# Tuning a helical minibinder against a polyketide cyclase

The starting design was a 93-residue helical minibinder that sat against a helix and a neighboring loop of a polyketide cyclase from Actinomycetota. All structures and binding outcomes here were computed rather than measured.

Target sequence: MARYLTSIESKATADDAFDLIADFSRITAWDPGVVSGKRLDDGPIAVGSRFEVLSAVGPRRIPLTYEVLEWDRPHRAVLQARTRDFTSYDVITVADLAGSGSEVTYEANLNLHGVRRLADPLLRVALQIIGRRAESGIRRALKDQVRS

Starting binder: EEEEEEEEEERRKMRKIRKLMEKIEEAYESRGPGAKEEIIRNMAEALILMERQISAPEYDDELMEYIEKMGEIMKDMGITSEELERAERELLR

Predicted structure:
Amino acid sequence: MARYLTSIESKATADDAFDLIADFSRITAWDPGVVSGKRLDDGPIAVGSRFEVLSAVGPRRIPLTYEVLEWDRPHRAVLQARTRDFTSYDVITVADLAGSGSEVTYEANLNLHGVRRLADPLLRVALQIIGRRAESGIRRALKDQVRS
Amino acid sequence: EEEEEEEEEERRKMRKIRKLMEKIEEAYESRGPGAKEEIIRNMAEALILMERQISAPEYDDELMEYIEKMGEIMKDMGITSEELERAERELLR
Repeated sequence: MARYLTSIESKATADDAFDLIADFSRITAWDPGVVSGKRLDDGPIAVGSRFEVLSAVGPRRIPLTYEVLEWDRPHRAVLQARTRDFTSYDVITVADLAGSGSEVTYEANLNLHGVRRLADPLLRVALQIIGRRAESGIRRALKDQVRS
Repeated sequence: EEEEEEEEEERRKMRKIRKLMEKIEEAYESRGPGAKEEIIRNMAEALILMERQISAPEYDDELMEYIEKMGEIMKDMGITSEELERAERELLR
């Protein structure tokens, strides 16, 4: 298993930041590695809500179904996608900052299994690359949100 | 000035990674005596550089391609995670 963890300060409110980052139907706004994201069910997002996310890894397109495991808006969400080849487990935490703004903590966990398993040191470095790309996208998306 | 110096240093490190990958591929093709040990050492050095010295996003696809190639070579030659991690630790000491 590999883990990427980062914290990003923003002038966006916790509500706005959480709604942008944790709602995976909006994931293409901040994760450049995602081709598409859509909600699979109706109603307010809650535990058990599902999203279809199409990820790009190099030339590969990987469809993932994420399920919400925790939903405590606007402060915490946990989403998991599980396939035969890997499990992706994301934790999004948003804290209010003194004065104004918020801090988004993004935690990505990836466990490869089956025939596509990478050796542990390769997975560690791969997730660092994927994670810093997502972090850059989050910073940009939150900055653009405040300007609107 | 400082930003230009960092970009130049990063380009230099990326050239080093490419050279290490060339050595890995050459040793893999030849498979002569000591090829496995040479590959492990060069992979370890490349991974350290990728993780610690390269951050610019324009290199991401190239780095991911190299990681996939390393995985294929490790599987084919029986190189273990432990062997590669040990080599990394020795280089970082």

Binder residues L47, M50, L63, M64, I67, M70 and M74, from helices 2 and 3, covered a hydrophobic stripe formed by target A119, L122, V125, A126 and I129. Around it, binder E51 and E88 formed salt bridges with target R124, binder D60 with target R132, and binder E68 with target R60. On binder helix 4, S81 hydrogen-bonded to the backbone of target D120, while L84 and E85 rested on target P121, with E85 near the like charge of D120.

Each trial was built on and compared with the best design so far, called the reference.

## Trial 1: E51K/S81T/E85M

E51K/S81T/E85M was predicted to diminish binding sharply. Lysine replaced the salt bridge to target R124 with a like-charge pairing, threonine lost the hydrogen bond to target D120, and methionine lay against target A119. Repulsion was a plausible cause, although the changes were not separated.

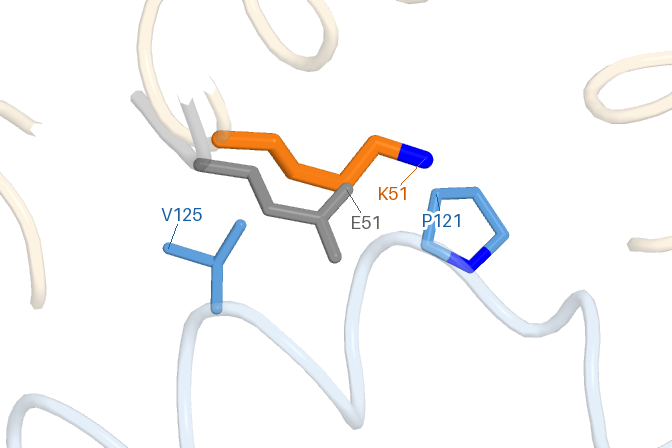
E51K near target P121 and V125, with the old binder laid onto the new pose; the old side chain is gray, the new one orange and target residues blue. The close-ups each come from a single predicted structure, whose polar contacts are dashed; the description keeps to bonds found in a majority of the models.

## Trial 2: L47W/S55E/E68D

L47W/S55E/E68D was computed to be highly unfavorable. No reliable binding pose emerged, so contacts could not explain the result. Tryptophan may have been too bulky where leucine had fitted against target L122 and V125.

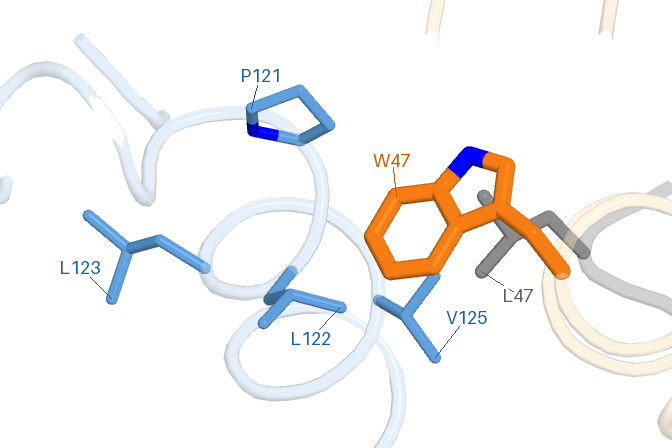
L47W with target P121, L122, L123 and V125.

## Trial 3: M50K/E51S/E85S

Together, M50K/E51S/E85S were predicted to be very harmful. Lysine still touched target V125 but brought a charge to a hydrophobic surface, and both serines only grazed the target. Binder position 51 lost its salt bridge to target R124, and the hydrogen bond from binder S81 disappeared too.

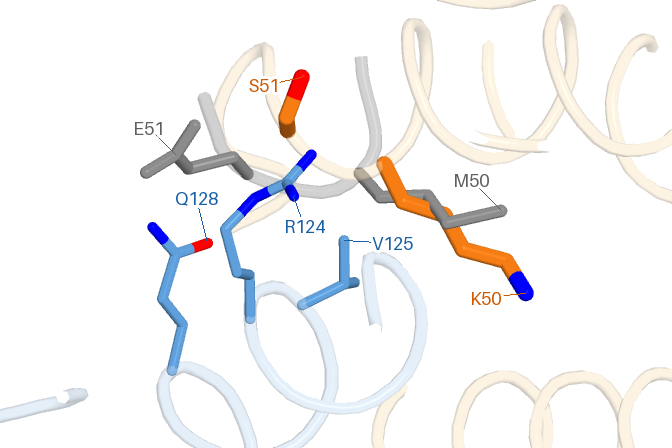
E51S and M50K with target R124, V125 and Q128.

## Trial 4: S81N

S81N alone was predicted to diminish binding. Asparagine leaned on target P121 and gave up serine's hydrogen bond to the target D120 backbone. In this pose, the short hydroxyl side chain probably suited that backbone better than the longer amide.

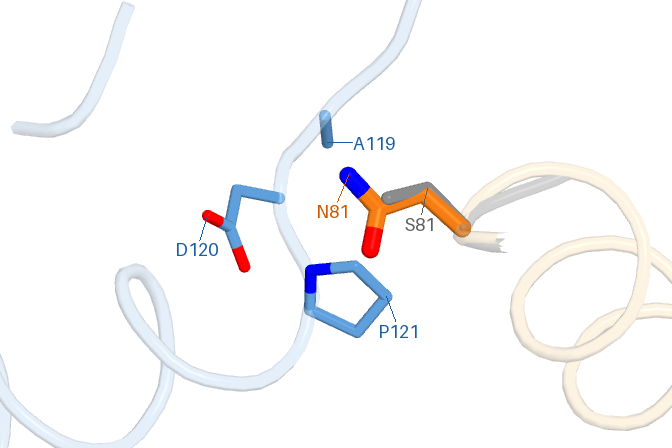
S81N beside target A119, D120 and P121, with the old binder laid onto the new pose.

## Trial 5: S55A/M64A/E85N

The combination S55A/M64A/E85N was computed to be unfavorable. Alanine at binder position 64 lost methionine's packing against target A126 and I129, while position 55 remained peripheral. Binder N85 gained a hydrogen bond to the target A119 backbone, but binder S81 lost its own. Thinner hydrophobic packing may have outweighed the gains.

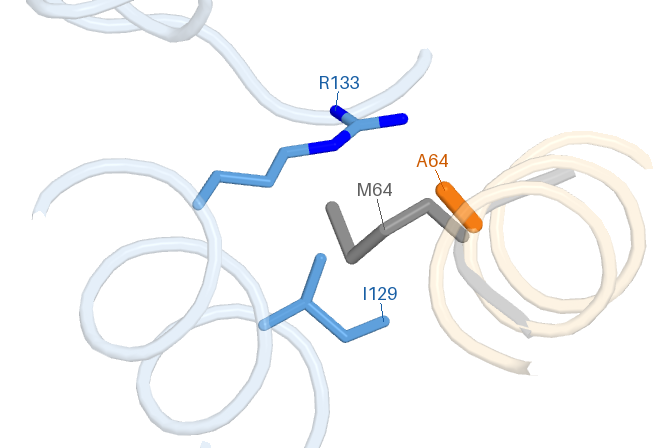
M64A near target I129 and R133, with the old binder laid onto the new pose.

## Trial 6: E51Q/D60A/M64L

E51Q/D60A/M64L was predicted to boost binding, and it became the reference. Leucine kept the contacts with target A126 and I129 and added I130. Glutamine traded a salt bridge for a hydrogen bond to target R124, while alanine gave up the bridge to target R132 and nestled against R133.

Target R132 now hydrogen-bonded to the binder backbone at M50 and Q51, and target R133 met binder P57 and formed a salt bridge with binder D61. Fuller packing and new partners for these arginines probably offset the lost bridges, though no single change could be credited.

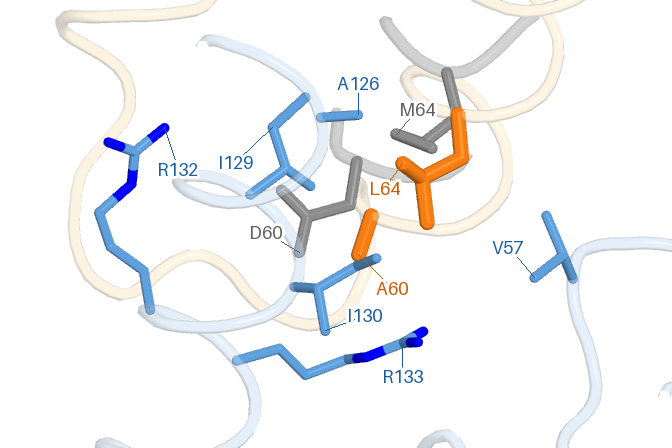
M64L and D60A with target V57, A126, I129, I130, R132 and R133.

## Trial 7: M50Y/Q51W/Q53W

Introducing M50Y/Q51W/Q53W was predicted to diminish binding greatly. Of the new aromatic residues, only W51 held a steady contact, with target V125. The hydrogen bonds to target R124 and R132 vanished, as did the salt bridge from binder E88. The large rings may have disrupted the close fit around these arginines.

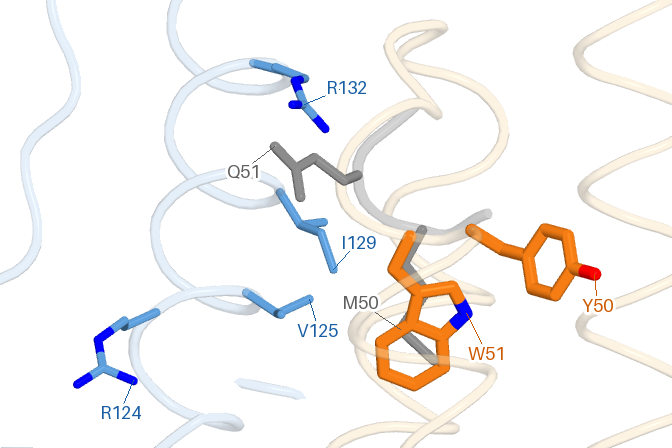
Q51W and M50Y with target R124, V125, I129 and R132.

## Trial 8: S55L

S55L was predicted to be harmless but offered no gain, so it was not kept. The serine, in a binder loop, had only brushed target R132, and leucine found no lasting partner. The added hydrophobic surface apparently had nothing to cover.

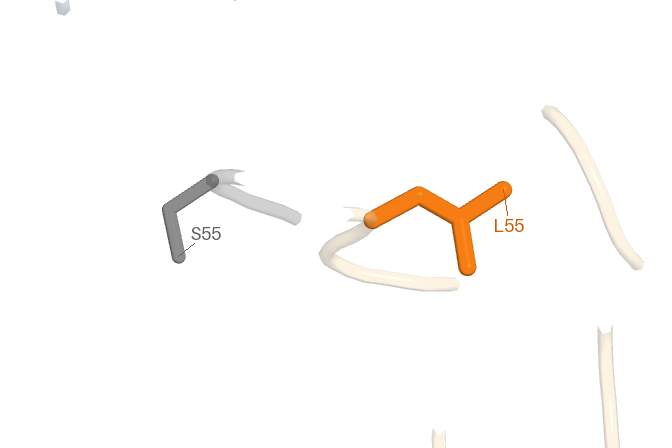
S55L, with the old binder laid onto the new pose and no target residue close enough to draw.

## Trial 9: L63Y/L64M/M70R

L63Y/L64M/M70R was computed to be strongly unfavorable. The binder could not be placed with confidence, leaving the cause uncertain. Methionine at position 64 had been accommodated in the starting design, so suspicion fell more on the bulky tyrosine and charged arginine, which replaced hydrophobic partners of target I129 and L122.

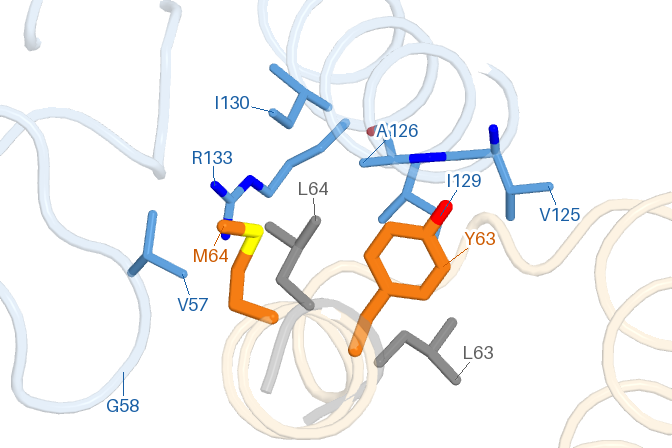
L64M and L63Y laid onto the earlier design's pose, with target V57, G58, V125, A126, I129, I130 and R133.

## Trial 10: L64N

On its own, L64N was predicted to be harmful. Asparagine scarcely reached target A126, I129 and I130, which leucine had covered. This isolated change suggested that the patch favored a sizeable hydrophobic side chain over a polar amide.

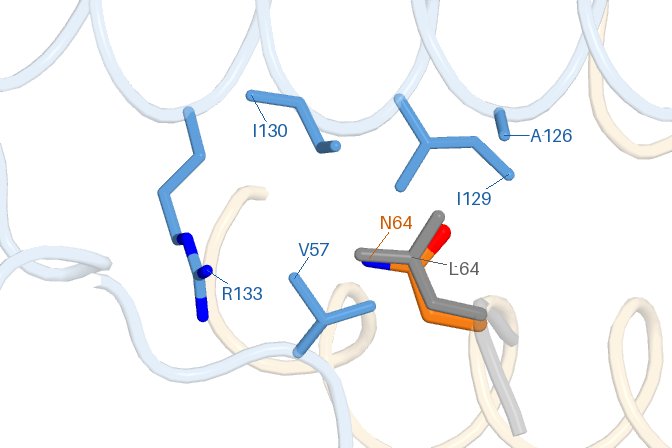
L64N with target V57, A126, I129, I130 and R133.

## Trial 11: Q53Y/L64R/E68Q

Q53Y/L64R/E68Q was predicted to be severely harmful. Arginine touched target V57 but abandoned leucine's contacts and brought positive charge close to target R133. Glutamine lost the salt bridges that binder E68 had made with target R60 and R116 in the reference, and tyrosine made no steady contact. Both packing and charge matching probably suffered.

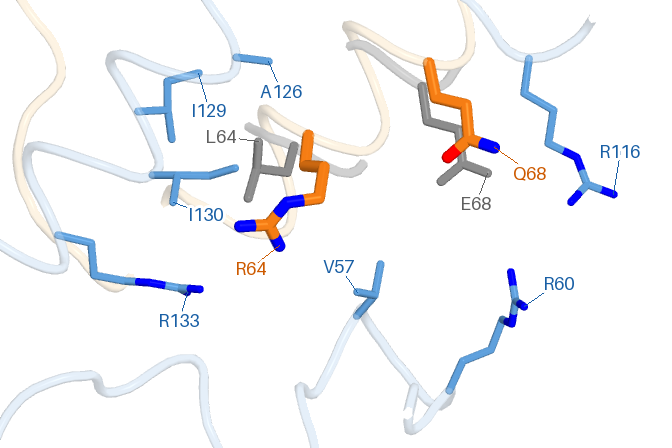
L64R and E68Q with target V57, R60, R116, A126, I129, I130 and R133.

## Trial 12: E68D

E68D was predicted to be helpful and was carried into the reference. The shorter acid kept the salt bridge with target R60, lost the one with R116, and settled against target P59 and R60. That snugger fit may explain the gain. The same change had been part of the unfavorable trial 2, where its companions or the different background presumably masked its value.

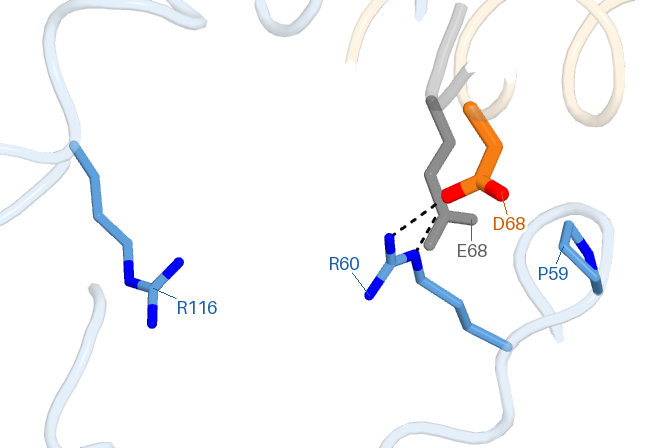
E68D with target P59, R60 and R116.

## Trial 13: L84A

L84A was computed to be neutral, and the reference stood. Alanine lost most of leucine's contact with target P121, suggesting that this packing at the edge of the interface contributed little.

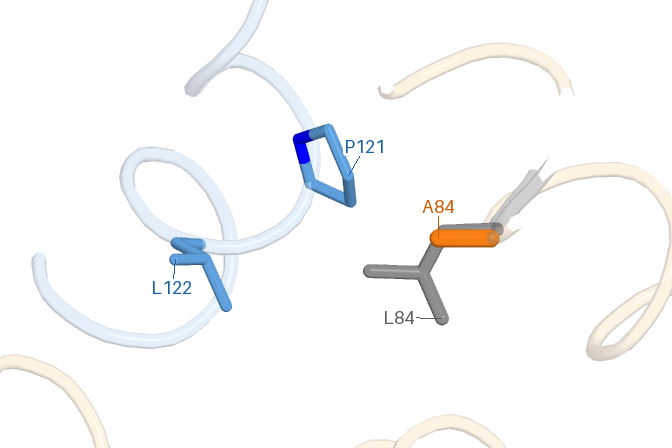
L84A with target P121 and L122.

## Trial 14: E85M

E85M was predicted to leave binding about the same and was not adopted. Methionine kept the contact with target P121 and added A119, while binder E65 lost touch with target G58. These shifts either cancelled out or mattered little.

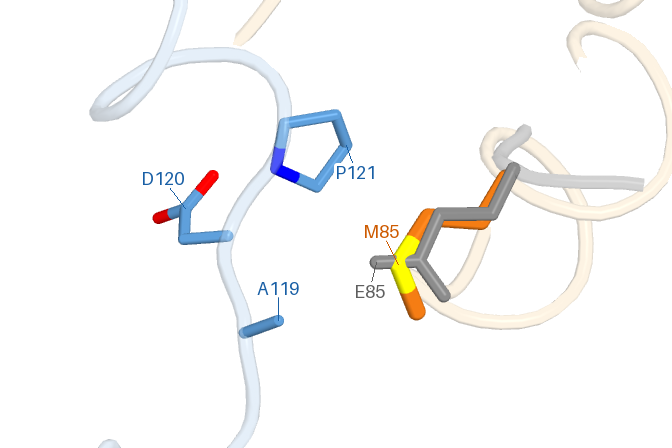
E85M with target A119, D120 and P121.

## Trial 15: R52D/I67D/S81L

R52D/I67D/S81L was predicted to diminish binding drastically. No trustworthy pose remained to inspect. In the reference, binder R52 had no steady target contact and S81 only skimmed the surface, whereas I67 lay against target L122, V125 and A126. Placing an acid on that hydrophobic patch was the likeliest problem, though it was not tested alone.

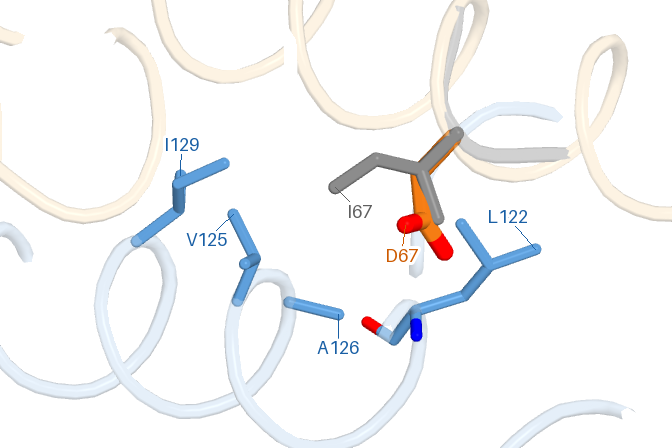
I67D laid onto the earlier design's pose, with target L122, V125, A126 and I129.

## The final design: E51Q/D60A/M64L/E68D

The best design combined the changes from trials 6 and 12. It had a confidently modelled interface and was predicted to bind far better than the starting design.

Final binder: EEEEEEEEEERRKMRKIRKLMEKIEEAYESRGPGAKEEIIRNMAEALILMQRQISAPEYADELLEYIDKMGEIMKDMGITSEELERAERELLR

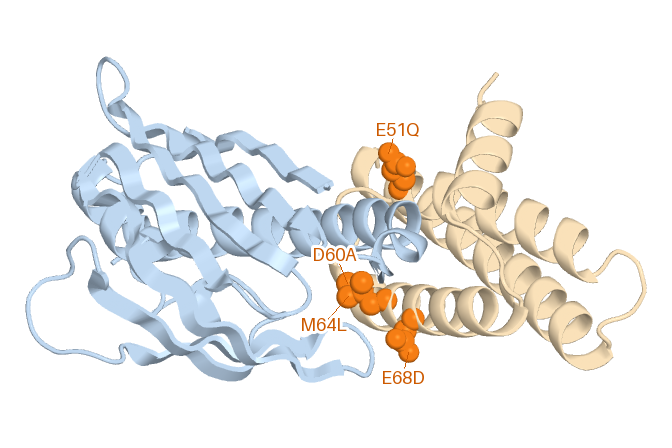
The final complex, with the target pale blue, the binder pale orange and side chains that differ from the start as orange spheres.

## What this target wants from a binder

The predictions favored hydrophobic side chains at binder positions 47, 50, 63, 64, 67, 70 and 74, covering target L122, V125, A126, I129 and I130. The evidence was clearest at position 64, where leucine outperformed asparagine in a direct comparison.

Around that core, they favored polar or acidic partners for the target's arginines: binder Q51 and E88 for R124, the binder backbone at 50 and 51 for R132, binder D61 beside a small A60 for R133, and the short acid D68 for R60. Binder positions 55, 84 and 85 tolerated the single changes tried, while serine was preferred to asparagine at 81 in the starting pose.

The predictions argued against charged or bulky aromatic residues in the core, small or polar ones at position 64, and positive charge beside target R124 or R133. Most of these warnings came from combined changes and remain inferences.